# Changing a nanobody against ribosomal protein uL22

The target was large ribosomal subunit protein uL22 from Acholeplasma laidlawii.

Target sequence: MEAKAIGKTIRIAPRKVRLVVDLIRGKNVKEAQAILMFTPRGASPVIAKVLDSAIANATHNLNLNPENLFVKEVWANESITMKRMLPRAKGSGHLIRKRTSHITVVVAERE

Starting nanobody, numbered sequentially rather than by an antibody scheme: QVQLVESGGGLVQPGRSLRLSCAASGYTGIIGYRAWYRQAPGKQRELVASIWSDGRTKYADSVKGRFTISRDNGKNTVYLQMNSLKPEDTAVYYCNVFIGLYWGQGTQVTVSS

Backbone model:
């Protein structure tokens, strides 16, 4: 049995998210929570929130034992790219692309 | 290391109320899972109430309608409001964060007529 949560349209580039999710893949949820707690990256709190949601879905919807859960899958997909124009840089606008991510966490019981 | 400081326990008569608090320090992010467990003499530790950062709560059947869990993220604190206390609620109450990862030292609640 497994449960999933998705953080949609997170305003952090997928490359930056991937640096952090790779640290928790395959870890028990206790260990994953500790890793995220002490990883000083902008993505860490957001990934922790998605992880919490996946664990809550497992415990509330499926009545799984949270002590037995591990991070089975976690990944970031590119979402929309927000486009901004900075005025007056040299008489014309300057385009800035702000990438966003969908973050998915899947937790499951071991064995 | 996350440190948890519990307070609010004591001796009260049946029908009275207590409010337990558990302040966390050593972590600056939002703690996702916060819970209260209790252990009565001769019994195993049991979940009393839990609260997730998204607001979802869970209560033991024996305390539904009488106990309320809440959290104040700005103070990094979780509360347990215990109303209509019964002698059966007598136990050491422990706060827990991160699903069994960190535990408080416990605070004694005694309900005695």
């Amino acid at each position: 049995m497994e449960a999933k949560a998705i953080g949609k349209t997170i305003r952090i580039a997928p490359r930056k998210v991937r640096l952090v999710v790779d640290l928790i893949r395959g870890k028990n949820v206790k260990e994953a929570q500790a890793i995220l707690m002490f990883t000083p990256r902008g993505a860490s709190p957001v990934i922790a929130k998605v992880l919490d949601s996946a664990i809550a879905n497992a415990t509330h919807n499926l009545n799984l034992n949270p002590e037995n859960l591990f991070v089975k899958e976690v990944w970031a997909n590119e979402s929309i790219t927000m486009k901004r124009m900075l005025p007056r840089a040299k008489g014309s606008g300057h385009l800035i692309r702000k990438r966003t991510s969908h973050i998915t966490v899947v937790v499951a019981e071991r064995e | 290391q996350v440190q948890l400081v519990e307070s609010g326990g004591g001796l009260v008569q049946p029908g009275r109320s207590l409010r337990l608090s558990c302040a966390a320090s050593g972590y600056t992010g939002i703690i996702g899972y916060r819970a209260w467990y209790r252990q009565a003499p001769g019994k195993q530790r049991e979940l009393v109430a839990s609260i997730w950062s998204d607001g979802r709560t869970k209560y033991a059947d024996s305390v539904k309608g009488r106990f309320t869990i809440s959290r104040d993220n700005g103070k990094n604190t979780v509360y347990l409001q215990m109303n209509s206390l019964k002698p059966e609620d007598t136990a050491v109450y422990y706060c827990n964060v991160f699903i069994g990862l960190y535990w408080g030292q416990g605070t004694q609640v005694t309900v005695s007529s």

All structures and binding effects described here were computed, not measured.

## 1. Gly32Glu and Arg56Lys

With Gly32Glu in CDR1 and Arg56Lys in CDR2, predicted binding was far weaker than for the starting design. Binder Gly32 had grazed target Asp52, while Arg56 had rested against target Ala56 and His60 and hydrogen-bonded to Asn57. The candidate could not be placed reliably. Glutamate may have crowded or repelled Asp52, and lysine lacks arginine's flat hydrogen-bonding group, but the effects could not be separated. The start remained the working design.

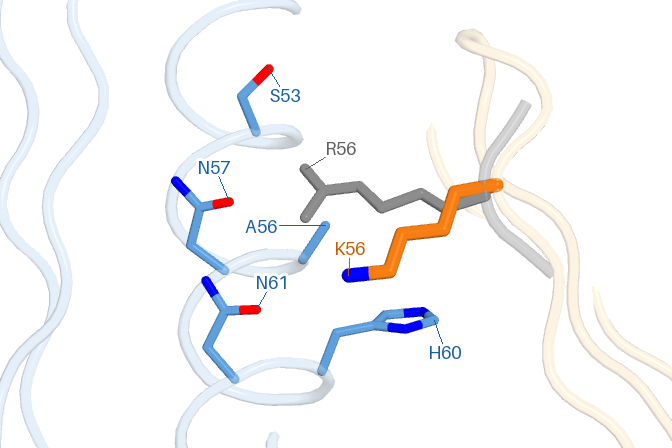
Arg56Lys laid onto the earlier pose near target Ala56, Asn57 and His60, with the old side chain gray, the new one orange and target residues blue. The close-ups each come from a single predicted structure, whose polar contacts are dashed; the discussion ignores those that don't recur across predictions.

## 2. Gly32Lys

Gly32Lys alone was predicted to weaken binding greatly. A positive charge beside target Asp52 might have seemed attractive, yet no dependable pose emerged. This suggested that the position needed glycine's small size or backbone freedom more than a complementary charge.

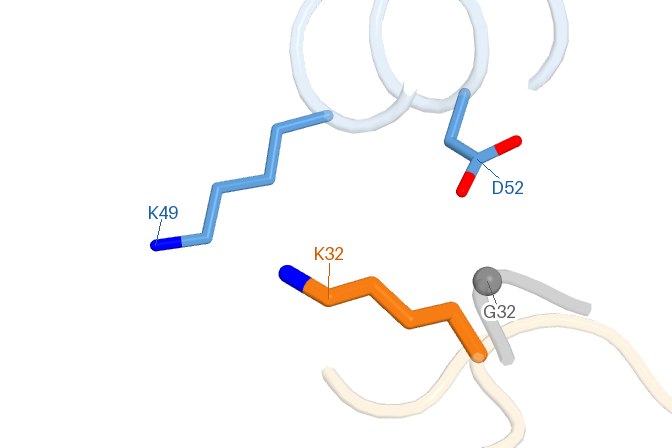
Gly32Lys beside target Lys49 and Asp52.

## 3. Asp54Tyr

The modelled interface deteriorated sharply with Asp54Tyr in CDR2. Binder Asp54 had made no lasting contact with the target, and the candidate's placement was uncertain, so contacts did not explain the loss. Aspartate often stabilizes tight turns and may have supported the loop's shape.

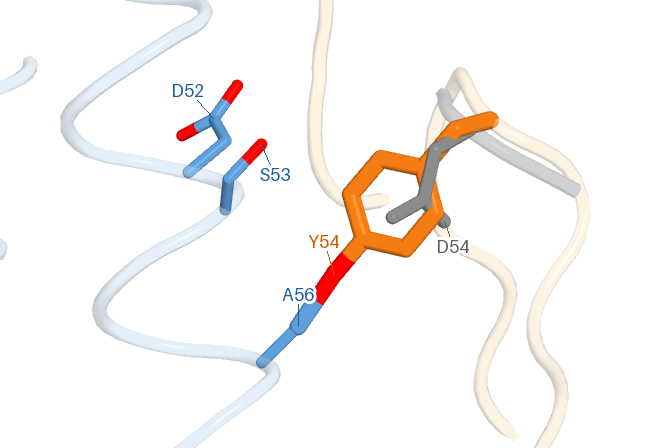
Asp54Tyr with target Asp52, Ser53 and Ala56.

## 4. Trp52Arg and Arg56Met

Predicted binding was greatly reduced by Trp52Arg and Arg56Met, both in CDR2. Binder Trp52 had covered Asp52, Ile55 and Ala56 on a target helix. Arginine put a charge in place of that aromatic surface, while methionine could not reproduce the hydrogen bond from binder Arg56 to target Asn57. Either loss could have explained why no convincing complex formed.

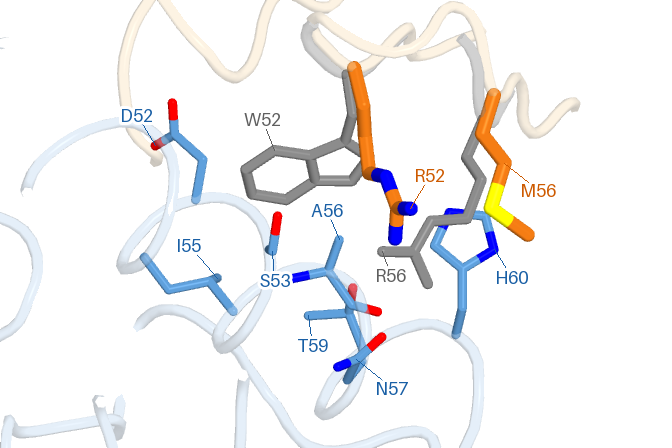
Trp52Arg and Arg56Met laid onto the earlier pose near target Asp52, Ile55, Ala56, Asn57 and His60.

## 5. Tyr27Pro

Tyr27Pro in CDR1 made predicted binding far stronger. Tyrosine had lain against target Met37, whereas proline met Phe38. Binder Ile31 also gained contacts with target Pro45, Ala48 and Lys49, although binder Leu101 lost target Ala34. Proline restricts the backbone and may have set the loop in a better-fitting shape. This candidate became the working design.

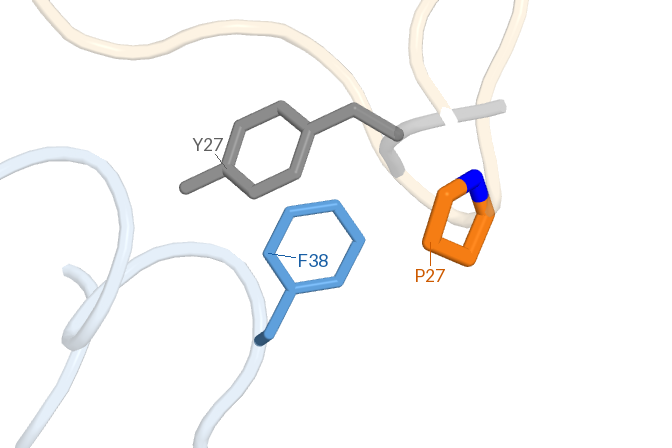
Tyr27Pro beside target Phe38, with the old binder laid onto the new pose.

## 6. Ile31Val and Ile99Leu

Pairing Ile31Val in CDR1 with Ile99Leu in CDR3 reduced predicted binding. The shorter Val31 kept target Ala48 and Lys49 but lost Pro45. Binder Leu99 retained a backbone hydrogen bond to target Lys30 and contact with Ile55 and Pro66, while trading packing against Glu67 for Lys30. Both changes preserved hydrophobic character, so shape probably mattered. Neither was kept.

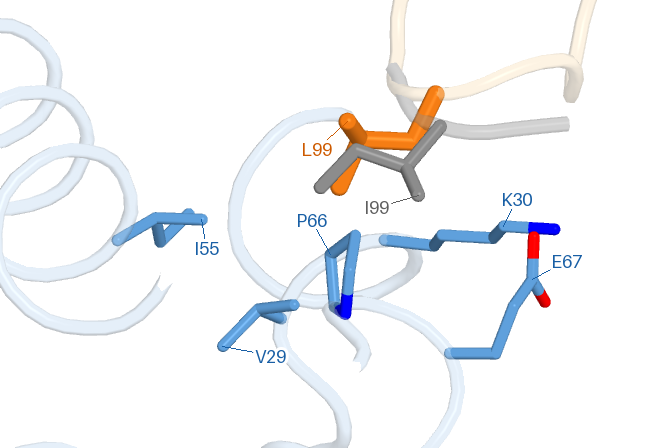
Ile99Leu among target Lys30, Ile55, Pro66 and Glu67.

## 7. Ile30Ser and Ile31Leu

The CDR1 changes Ile30Ser and Ile31Leu left predicted binding much weaker. Neither new residue held a stable contact: position 30 lost target Met37, and position 31 lost Pro45, Ala48 and Lys49. Binder Pro27 and Phe98 also left target Phe38 and Ala34, respectively. New contacts from binder Leu101 and Tyr102 apparently could not offset the loss of CDR1 packing.

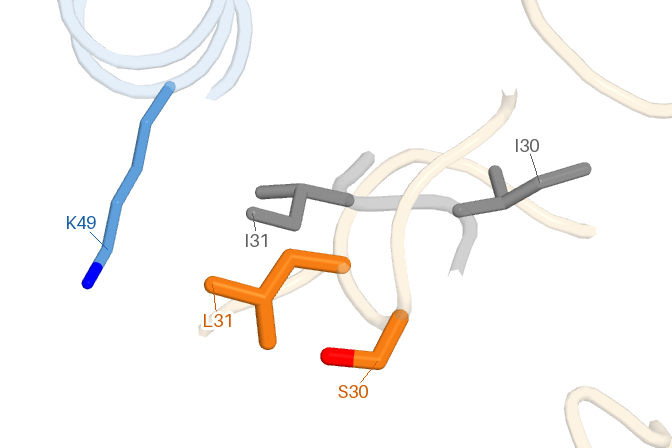
Ile30Ser and Ile31Leu with target Lys49, the old binder laid onto the new pose.

## 8. Ser53Leu and Arg56Ser

Together, Ser53Leu and Arg56Ser in CDR2 were predicted to weaken binding severely. Binder Ser53 had made both backbone and side-chain hydrogen bonds to target Asp52. Leucine removed its hydroxyl, and serine at 56 was probably too short to replace arginine against target Asn57 and His60. With no trustworthy pose, neither change could be singled out.

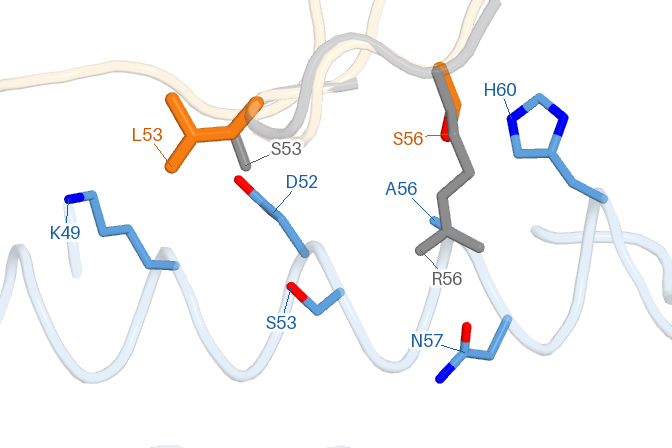
Ser53Leu and Arg56Ser near target Asp52, Ala56, Asn57 and His60.

## 9. Gly29Lys and Trp52Phe

The modelled interface improved with Gly29Lys in CDR1 and Trp52Phe in CDR2. Position 29 had no persistent target contact before or after. Phenylalanine kept tryptophan's packing against target Asp52, Ile55, Ala56 and Thr59, though not His60, and binder Lys58 gained a hydrogen bond to the backbone of target Thr59. The smaller ring may have let CDR2 settle closer, but its effect was not isolated. Both changes entered the working design.

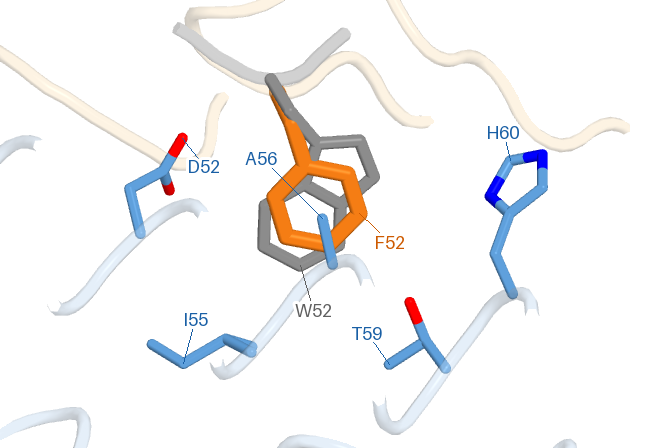
Trp52Phe with target Asp52, Ile55, Ala56, Thr59 and His60.

## 10. Ile30Met and Arg56Val

Predicted binding was far weaker after Ile30Met and Arg56Val. Binder Ile30 had touched target Met37, but the new contacts were unknown because the candidate lacked a reliable pose. Valine could not supply the side-chain hydrogen bond to target Asn57. Repeated losses on replacing binder Arg56 suggested that it mattered, although another change always accompanied its replacement.

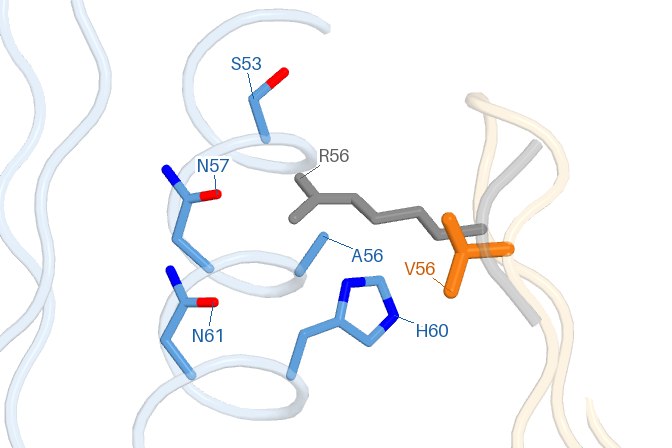
Arg56Val near target Ala56, Asn57 and His60.

## 11. Tyr33Pro and Tyr102Phe

With Tyr33Pro in CDR1 and Tyr102Phe in CDR3, the modelled interface deteriorated. Binder Tyr33 had formed a backbone hydrogen bond to target Asp52; proline, which has no amide hydrogen, instead leaned on target Gln33. Binder position 102 exchanged a glancing contact with target Phe38 for packing against Met37. The missing hydrogen bond was a plausible, unproven cause.

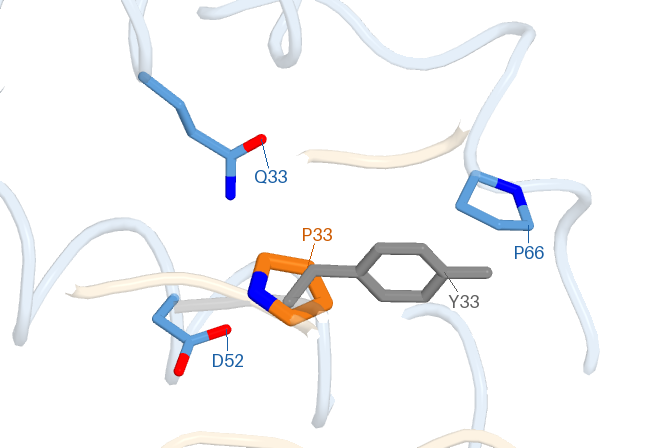
Tyr33Pro with target Gln33, Asp52 and Pro66.

## 12. Phe98Gly and Ile99Val

Phe98Gly and Ile99Val in CDR3 were predicted to strengthen binding. Binder Phe98 had covered target Gln33, Ala34 and Met37, whereas glycine only brushed Gln33. Val99, however, kept target Ile55, Pro66 and Glu67, added Val29 and Gln33, and made a backbone hydrogen bond to Gln33.

Binder Ile30 gained target Leu36 and took over Pro45 and Ala48 from binder Ile31, while binder Val2 lost target Met37. Less bulk may have allowed the loops to reseat. The pair joined the working design.

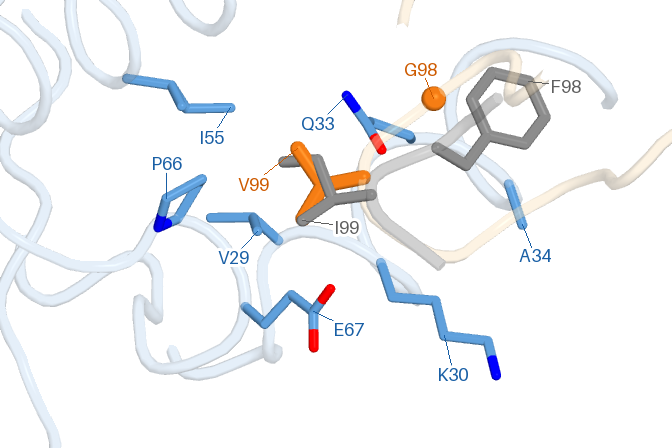
Phe98Gly and Ile99Val among target Val29, Gln33, Ala34, Ile55, Pro66 and Glu67.

## 13. Ser53Tyr and Leu101Val

Predicted binding was essentially unchanged by Ser53Tyr in CDR2 and Leu101Val in CDR3. Tyrosine lost the side-chain hydrogen bond to target Asp52 but kept the backbone bond and reached Lys49. Valine retained target Ala34 and swapped Gln33 for Lys30. Binder Tyr102 gained target Phe38, while binder Val99 lost packing against target Gln33. Gains and losses seemed to balance, and the pair was not adopted.

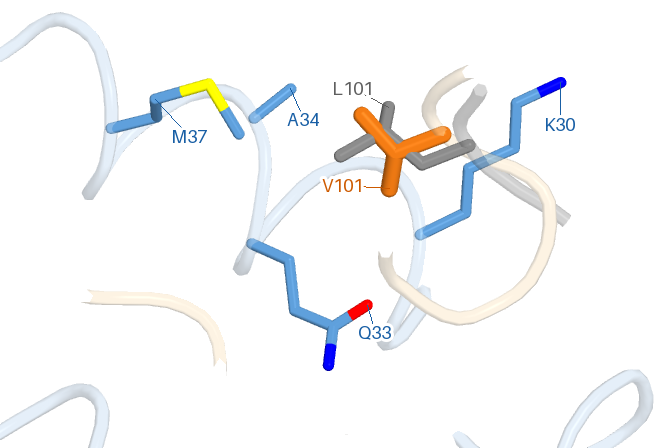
Leu101Val near target Lys30, Gln33, Ala34 and Met37.

## 14. Ile30Val

Ile30Val left predicted binding about the same. Isoleucine had nestled against target Leu36, Met37, Pro45 and Ala48, whereas valine only skimmed these and Ser44. This largely nonpolar patch apparently tolerated a smaller branched side chain. The working design retained Ile30.

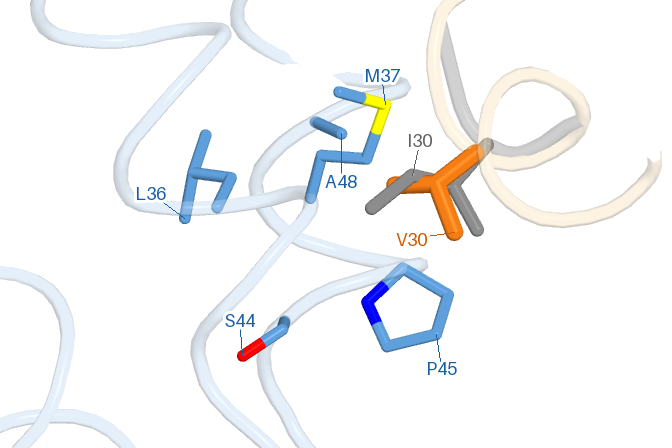
Ile30Val with target Leu36, Met37, Ser44, Pro45 and Ala48.

## 15. Gly32Asn and Thr57Tyr

Combining Gly32Asn in CDR1 with Thr57Tyr in CDR2 gave weaker predicted binding. Position 57 kept its backbone hydrogen bond to target His60. Asparagine pressed against target Asp52, but binder Tyr33 lost its backbone bond to that residue, and binder Thr28 left target Met37. Crowding at position 32 would fit the glutamate and lysine results too, though Thr57Tyr may have contributed.

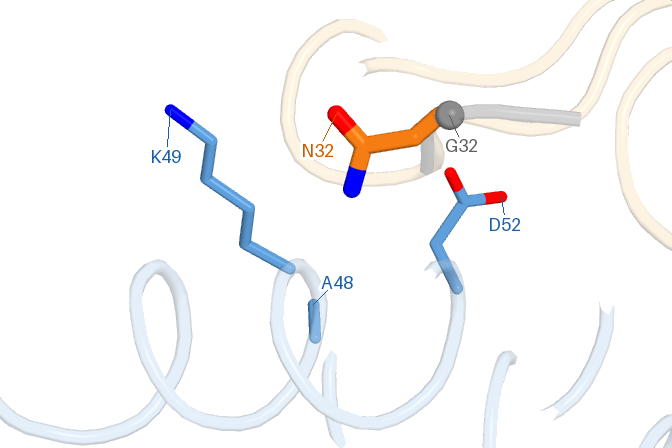
Gly32Asn beside target Ala48, Lys49 and Asp52.

## 16. Phe52Arg

Phe52Arg greatly reduced predicted binding. Arginine formed a salt bridge with target Asp52 and still touched Ala56, but gave up the ring's contacts with Ile55, Thr59 and His60. Hydrogen bonds from binder Tyr37, Thr57 and Lys58 to target Glu67, His60 and Thr59, respectively, also vanished. A charge pair seemed a poor substitute for broad aromatic packing.

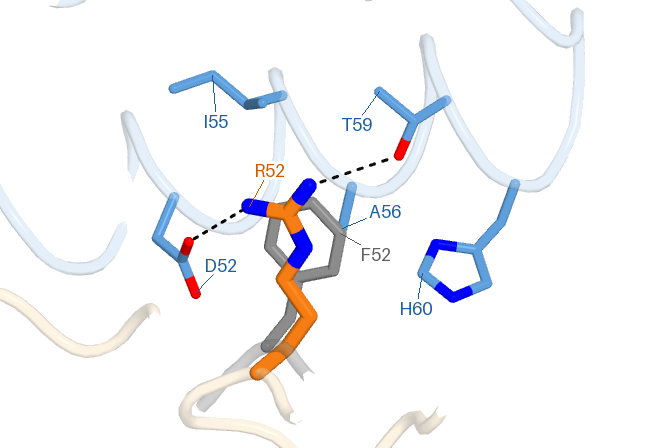
Phe52Arg with target Asp52, Ile55, Ala56, Thr59 and His60.

## The resulting design and its lessons

Candidate 12 was the best overall, carrying Tyr27Pro, Gly29Lys, Trp52Phe, Phe98Gly and Ile99Val. Its interface was confidently modelled, and predicted binding was far stronger than at the start.

Final sequence: QVQLVESGGGLVQPGRSLRLSCAASGPTKIIGYRAWYRQAPGKQRELVASIFSDGRTKYADSVKGRFTISRDNGKNTVYLQMNSLKPEDTAVYYCNVGVGLYWGQGTQVTVSS

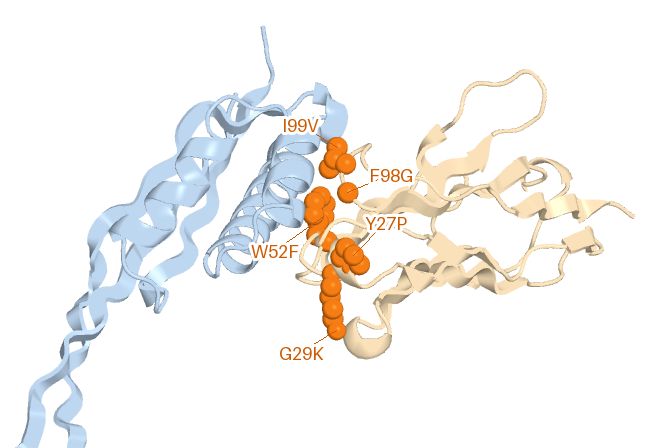
The final complex, with the target pale blue, the binder pale orange and side chains that differ from the start as orange spheres.

Along the target helix from Asp52 to His60, the predictions favored an aromatic ring at binder position 52, arginine at 56, and backbone hydrogen bonds from 33, 53 and 57. Around target Met37, they favored a CDR1 with proline at 27, isoleucine or valine at 30, and isoleucine at 31. Against target Val29, Ile55 and Pro66, they favored a compact hydrophobic valine at binder position 99, paired with glycine at 98.

The predictions argued against adding a side chain at binder Gly32, putting tyrosine at 54 and, less directly, putting proline at 33 or replacing Arg56. They also discouraged pursuing target Asp52 with a positive charge at binder position 32 or 52, where close fit appeared to count for more than charge pairing.